Side-chain substitutions in a minibinder against a YopX domain-containing protein

Target, a YopX domain-containing protein (possibly a single domain of it): MNLQIGNKKVTPGQWIVCEMEDGPQITQVEKVIKDTINNKVELWGHWQSKGSIKGDWGCNHIEKCRFATAVEIDDEGWREVFRRKGRIPGQFKTGDWVSDDVYALTVMHQTGNIVTVGIINSNQTYEVAAENLEPLFFKEDMAG

Starting minibinder: MIRKVTEEERRRLYEKFRRRLPEDFELTEEDFEILVEIYELLREIFEYYENGEVTEEMLARTAVLVFRQIKAAGDVEKGLEGLRGMVEFYLAQR

The two are predicted to dock like this:
Amino acid sequence: MNLQIGNKKVTPGQWIVCEMEDGPQITQVEKVIKDTINNKVELWGHWQSKGSIKGDWGCNHIEKCRFATAVEIDDEGWREVFRRKGRIPGQFKTGDWVSDDVYALTVMHQTGNIVTVGIINSNQTYEVAAENLEPLFFKEDMAG
Amino acid sequence: MIRKVTEEERRRLYEKFRRRLPEDFELTEEDFEILVEIYELLREIFEYYENGEVTEEMLARTAVLVFRQIKAAGDVEKGLEGLRGMVEFYLAQR
Repeated sequence: MNLQIGNKKVTPGQWIVCEMEDGPQITQVEKVIKDTINNKVELWGHWQSKGSIKGDWGCNHIEKCRFATAVEIDDEGWREVFRRKGRIPGQFKTGDWVSDDVYALTVMHQTGNIVTVGIINSNQTYEVAAENLEPLFFKEDMAG
Repeated sequence: MIRKVTEEERRRLYEKFRRRLPEDFELTEEDFEILVEIYELLREIFEYYENGEVTEEMLARTAVLVFRQIKAAGDVEKGLEGLRGMVEFYLAQR
């Protein structure tokens, strides 16, 4: 019975990706359950897809799983920022403050994955893919 | 009108700004005062209160981004005037 992925034992608190037919799911593992009758290891947590607003409590079998990369963990953190505001990950609204690591920007509008942004204190605008923008403040955070 | 930071806040803010600037960036007293003004201005736009959703950390991060943007544009006073005007416009709508 193998509680390992590669040479590393899976324990609660670790970030795990499960490759599914409809795309990857990610969780921070909460329980590891060994089913000795069926010779299976279950990784329990709140599993998230990229587009989900709320994770589903459930399990995936360890053989379908791998450790998340640092990038994947960071990307999940990015998605979680939206979820805390009740938003679909990557969904911006007019008036949000965002950054592309170069400028502080405001969101003017969004069509699909393309966000039109304006540079703070400027007439300059341009388009950025949603996944390349970090939220600074959501519209809901403005005073009044 | 614009709420000023306290001496205690200034000490915390120095560290928060320093951490977000490049290691080789020379953070002068003049530059620090510019960052503080940007921070104070941003705090007027956003609903800041201790232990609220808008935090000192979030405001400090944004202040550094705006600061670098203003410095890169090459005319710091113009950048600050623009930000002050935006804050005045926002406050007039309250």

The site combines target strand residues W97, L136 and F137 with a loop running through D141, M142 and A143. Binder helices 2, 3 and 4 surround W97, and the loop after helix 2 lies along D141–A143. Throughout, K85 and all residues numbered above 94 belong to the target, and the rest to the binder. All structures and changes in binding are computed predictions, not measurements.

1. A73→E ranks about level with the starting design, which remains the running best. Neither side chain at this helix 3 position holds a contact with the target. Binder Y90 loses its hold on target A143, at no apparent cost.

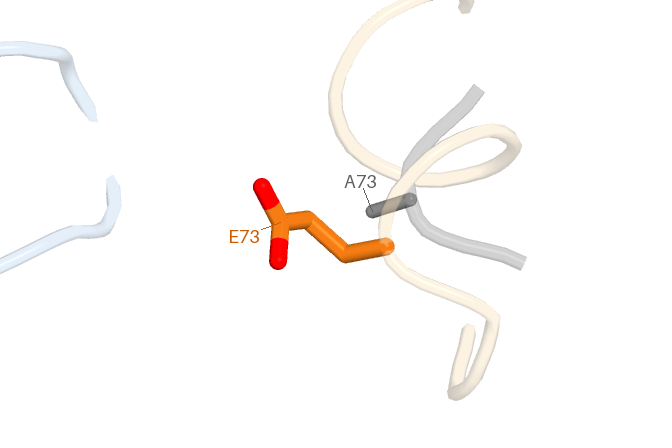
A73→E, with no target residue near enough to draw; close-ups show old side chains in gray, new ones in orange and target residues in blue. Throughout, dashed lines are the polar contacts of just the one model drawn; the description keeps to bonds found in a majority of the models.

2. E47→Y/Y90→V underperforms the running best in silico. Loop residue E47 had a backbone hydrogen bond with target D141, and both it and Y90, in helix 4, lay against M142 and A143. Valine may be too short to replace that tyrosine, but the variant has no reliable model, and either substitution could be responsible.

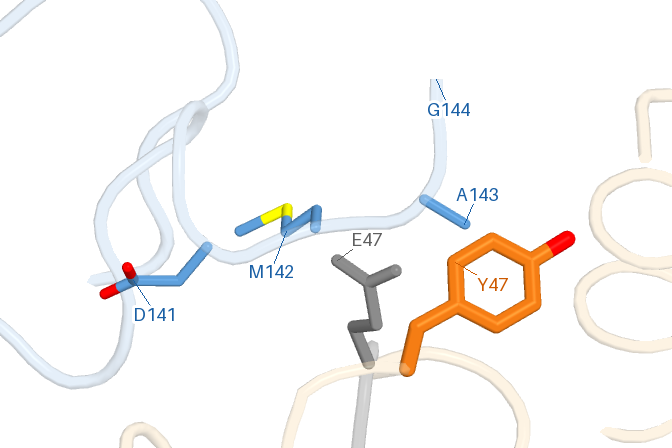
E47→Y beside target D141, M142, A143 and G144.

3. F46→L ranks worse. The phenylalanine, in the binder loop, touches target W97, F137 and M142 together. Leucine loses W97, and neighbours I45 and E47 lose their backbone hydrogen bonds to A143 and D141. The ring probably both fills this space and aligns the adjoining backbone.

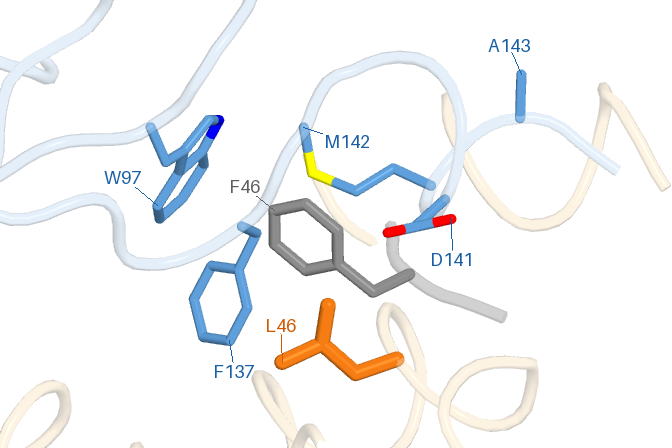
F46→L among target W97, F137 and M142.

4. E53→D/M86→L outperforms the starting design in silico and becomes the running best. The shorter acid in the loop keeps the salt bridge to target K85 and stays near the like-charged D141. In helix 4, leucine keeps W97 but gives up I120. Binder Y90 trades A143 for packing and a hydrogen bond with W97, while M58 gains L136. A snugger fit around W97 may explain the gain, though neither substitution is tested alone.

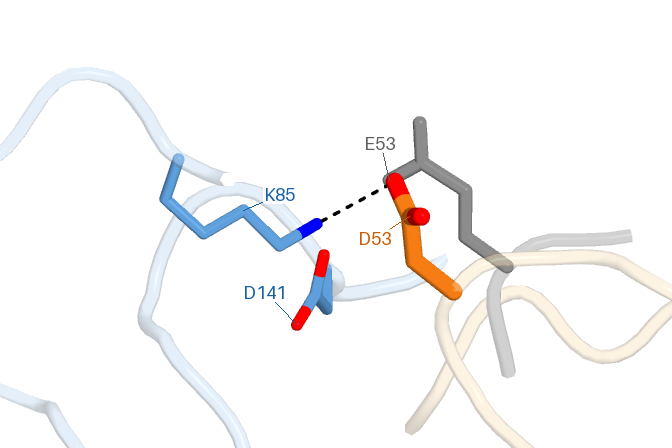
E53→D with target K85 and D141.

5. F46→H/D53→Y ranks far worse than the running best. A polar ring replaces the phenylalanine among target W97, F137 and M142, and the acid that paired with K85 is gone. Either could hurt, and the complex is too uncertain to show new contacts.

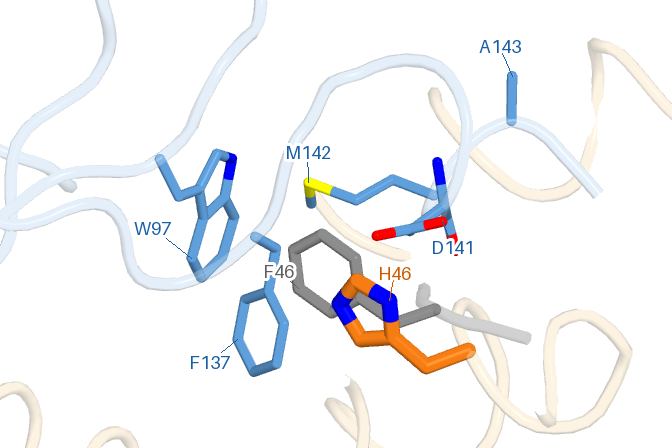
F46→H near target W97, F137 and M142.

6. F46→Y/R61→Y underperforms by a wide margin in silico. In the running best, R61 of helix 3 rests on target L136 and forms salt bridges with D101 and E134. Tyrosine cannot supply that charge, and at 46 it adds a hydroxyl to largely nonpolar surroundings. With no dependable pose, both explanations are tentative.

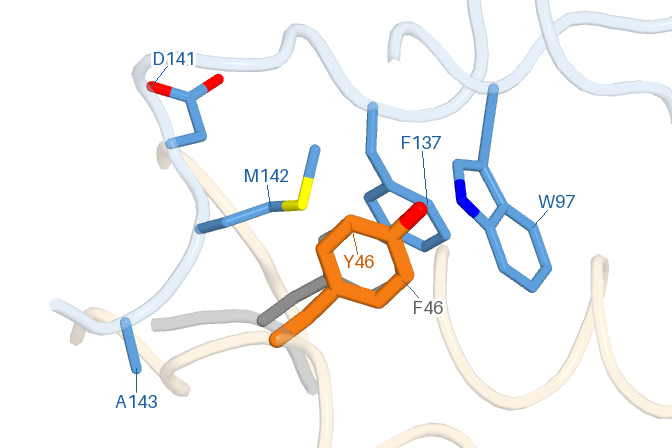
F46→Y with target W97, F137 and M142.

7. With I45→V/F46→M, the design ranks far worse. Both original side chains touch target W97, I45 from the end of helix 2. Shortening one and swapping the other's flat ring for a flexible chain plausibly loosens that packing, although the variant cannot be placed with confidence.

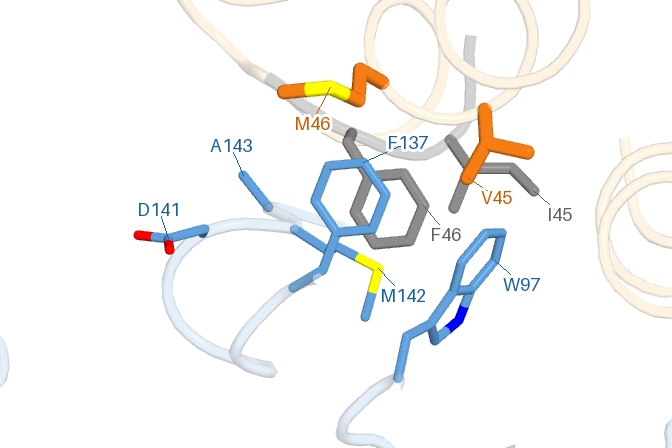
I45→V and F46→M beside target W97, F137, M142 and A143.

8. L42→M/T62→I also ranks far worse. L42 in helix 2 meets target W97, while T62 in helix 3 meets both W97 and F137. The replacements are hydrophobic, so shape or crowding is a likely problem, but no trustworthy pose is available to check this.

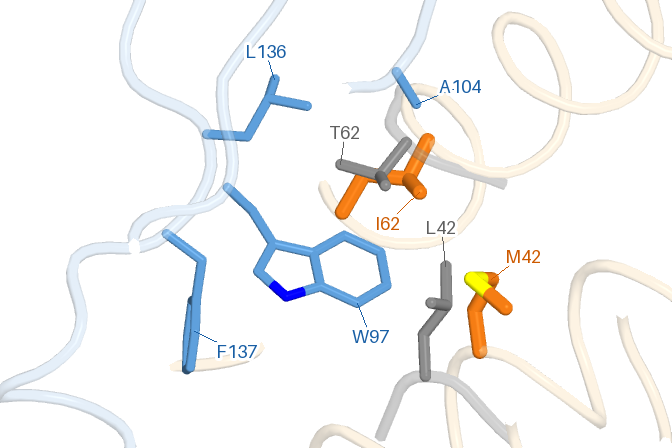
L42→M and T62→I with target W97, A104, L136 and F137.

9. V54→F leaves the ranking essentially unchanged and is not kept. The loop valine lay against target F137 and D141, whereas phenylalanine finds no lasting contact. The salt bridge from binder D53 to target K85 disappears, as do D53's closeness to D141 and T62's contact with F137. This edge of the interface seems adaptable.

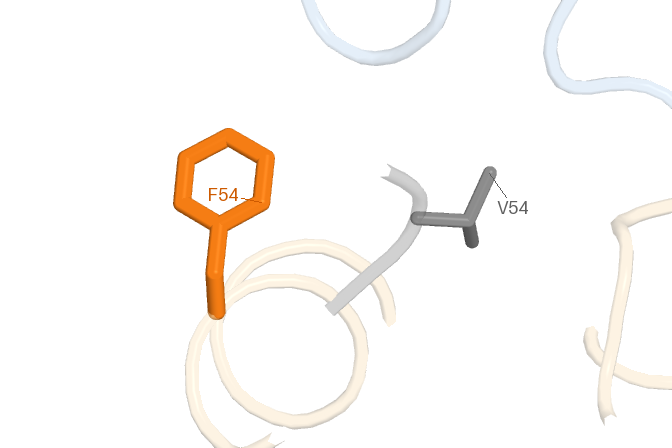
V54→F, with the old binder laid onto the new pose and no target residue within drawing range.

10. F46→Y/G82→E underperforms heavily in silico. Tyrosine hydrogen-bonds to target W97, but neither it nor binder I45 now packs against that ring. Position 82, in helix 4, only grazes N121 before and after. The new hydrogen bond seems a poor exchange for nonpolar packing, though the glutamate may contribute too.

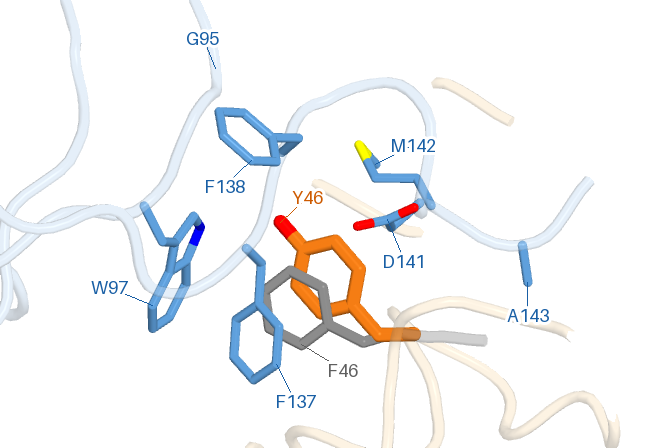
F46→Y amid target W97, F137, D141 and M142.

11. L65→F/R94→E ranks far worse. In helix 3, phenylalanine keeps leucine's contacts with target A104 and L136 and adds S99, D101 and Y103, but binder R61 loses its salt bridge to D101. At the binder's C-terminus, glutamate gives up arginine's packing and hydrogen bond with A143. The larger ring may disturb its neighbours, or the charge reversal may be the greater cost.

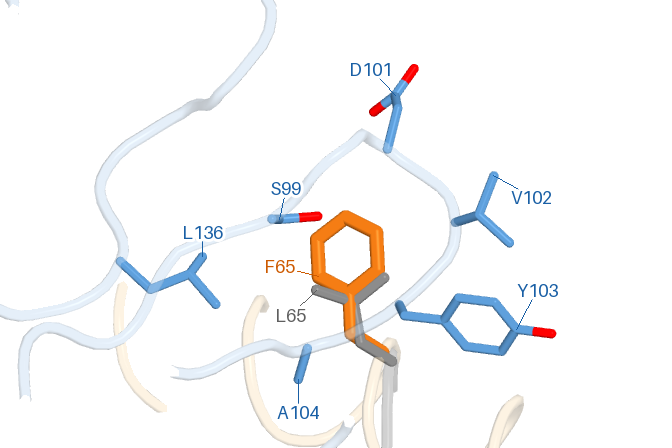
L65→F with target S99, D101, Y103, A104 and L136.

12. T62→M, on its own, ranks far worse. Threonine fits against target W97 and F137, and the methionine variant yields no reliable pose. Together with the isoleucine in trial 8, this suggests there is little room for a larger side chain, though threonine's hydroxyl may also matter.

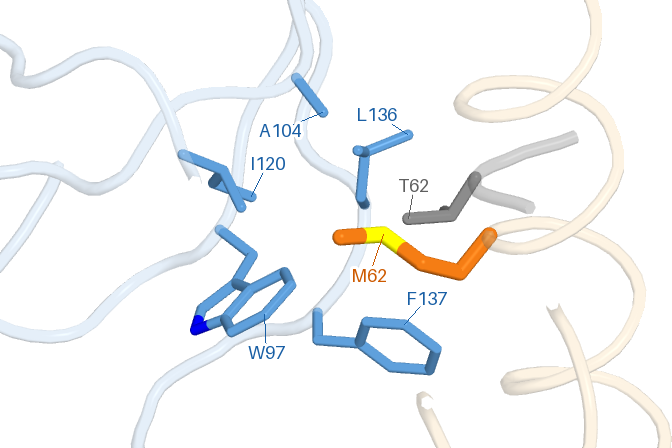
T62→M among target W97, A104, I120, L136 and F137.

13. E47→M/G79→R underperforms in silico. Methionine still touches target A143 but lacks the backbone hydrogen bond with D141. Arginine, in helix 4, keeps glycine's backbone bond to N121. Binder M58, R61 and L86 lose contacts with L136, D101 and W97 respectively, hinting at a broader shift that cannot be assigned to either substitution.

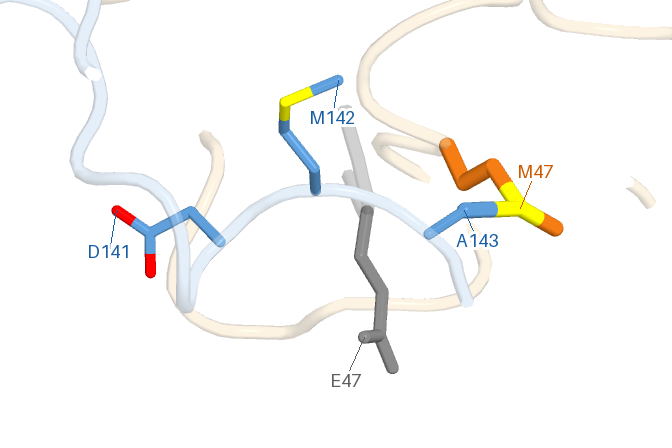
E47→M beside target D141, M142 and A143.

14. F46→K ranks far worse. It puts a flexible, charged side chain where the ring met target W97, F137 and M142. The resulting complex is uncertain, but burying a charge in that hydrophobic cluster is expected to be costly.

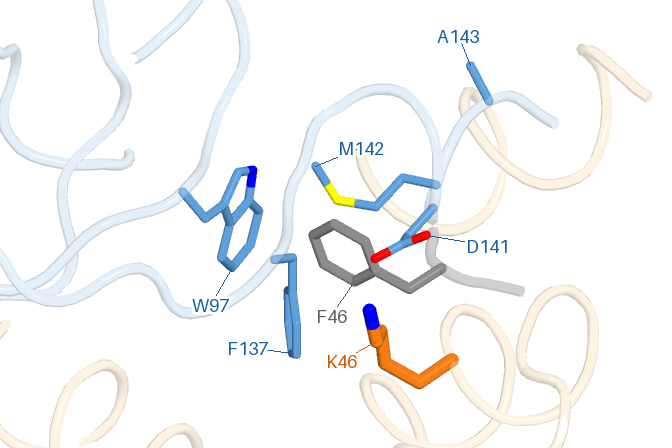
F46→K near target W97, F137 and M142.

15. I45→R underperforms the running best in silico. The backbone hydrogen bond with target A143 survives, but side-chain contact with W97 does not. Binder L86 also leaves W97 for I120, and Y90 moves its hydrogen bond to T106. Isoleucine appears to help keep the binder gathered around the tryptophan.

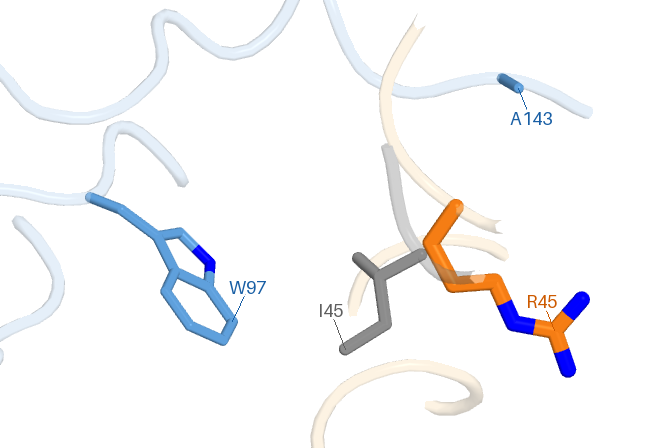
I45→R with target W97 and A143.

16. Y90→F ranks far worse. Tyrosine lies against target W97 and M142 and hydrogen-bonds to W97. Only the hydroxyl is removed, which points to that bond as important, although the phenylalanine variant gives no dependable structure to confirm it.

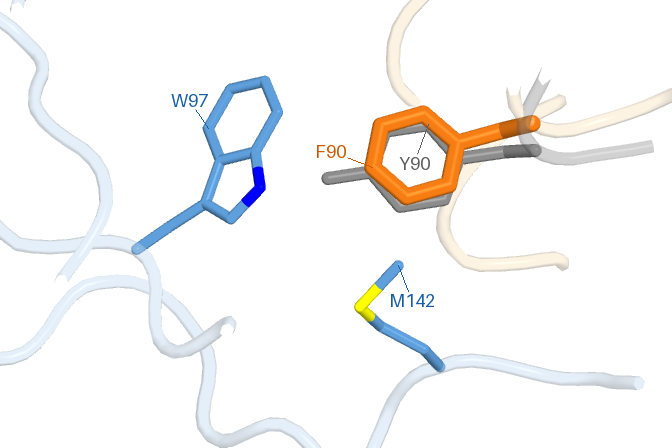
Y90→F with target W97 and M142.

17. L42→I ranks better and is carried forward in the running best. Both isomers touch target W97, so the contacts do not explain the gain. Branching closer to the backbone may simply fit this space better.

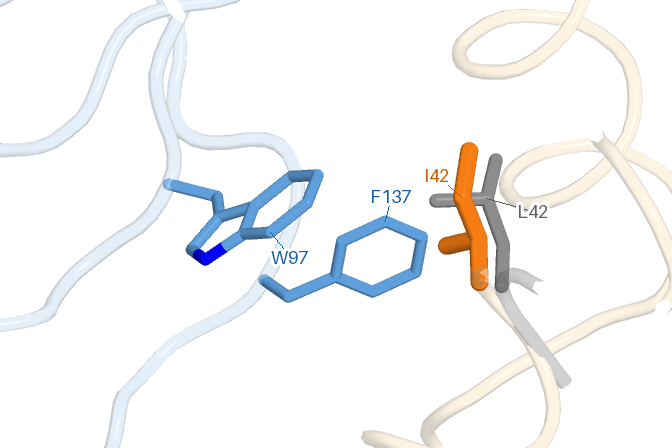
L42→I beside target W97 and F137.

18. E44→D/Y48→F ranks worse. E44 in helix 2 only brushes target A143, and neither its replacement nor either ring at loop position 48 has a steady contact. The interface offers little explanation; aspartate's lower helix propensity is one possibility.

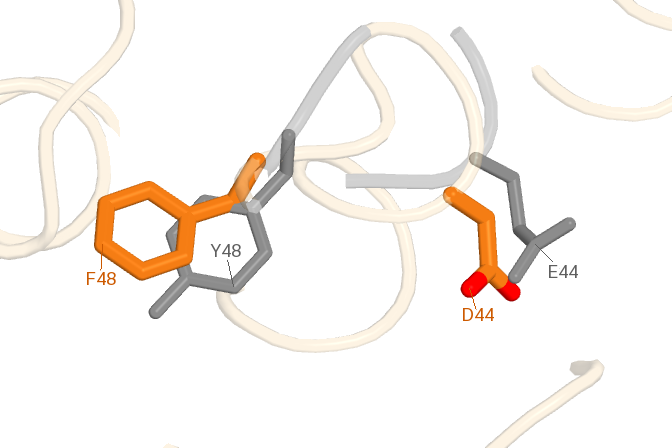
E44→D and Y48→F, with no target residue close enough to show.

19. V76→P/L91→R outperforms the running best in silico and replaces it. Neither helix 4 position holds a target contact before or after, and the only interface change is that binder Q69 stops packing against target Y103. Any benefit may lie within the binder, since proline can suit the start of a helix and arginine an exposed surface.

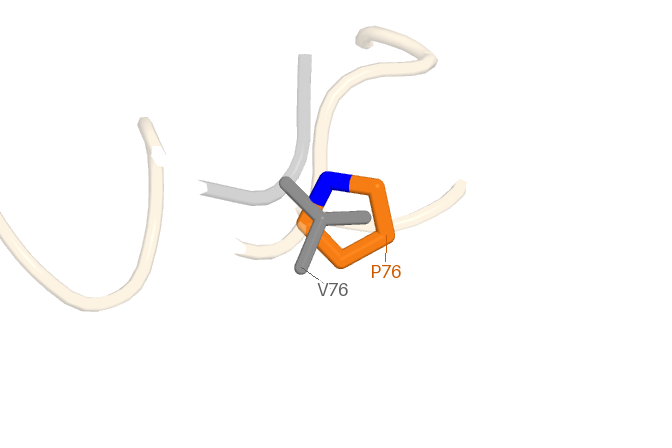
V76→P, with no target residue near enough to draw.

The overall best design carries L42→I/E53→D/V76→P/M86→L/L91→R and ranks far better than the start, with a confidently predicted interface.

Final sequence: MIRKVTEEERRRLYEKFRRRLPEDFELTEEDFEILVEIYELIREIFEYYENGDVTEEMLARTAVLVFRQIKAAGDPEKGLEGLRGLVEFYRAQR

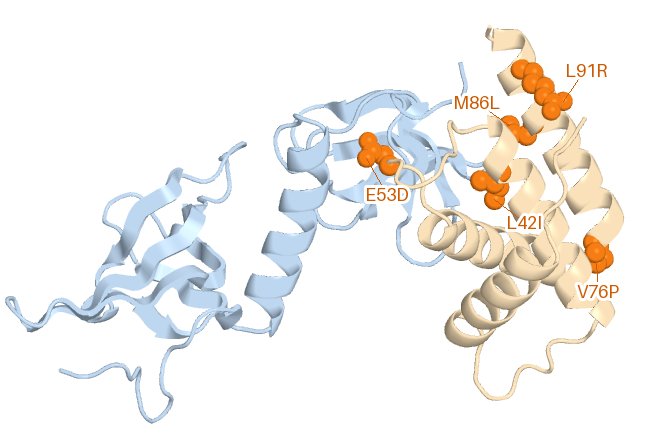
The whole final complex, with the target in pale blue, the binder in pale orange and side chains that differ from the start as orange spheres.

The predictions favor a close, mostly nonpolar fit around target W97 and F137. On the binder, that means phenylalanine at 46, isoleucine at 42 and 45, a small threonine at 62, and tyrosine at 90 with its hydroxyl available to W97. Leucine at 86 and aspartate at 53 are favored as a pair. Around this core, the best model keeps backbone hydrogen bonds from binder 45 and 47 to target A143 and D141, aliphatic side chains at 58 and 65 against L136, and arginines at 61 and 94 facing D101 and A143, though these supporting contacts are not tested in isolation.

The predictions disfavor every replacement tried at 46, a charge at 45, extra bulk at 62 and loss of the hydroxyl at 90. Added contacts alone do not ensure a better rank, so preserving the packing on W97 comes first.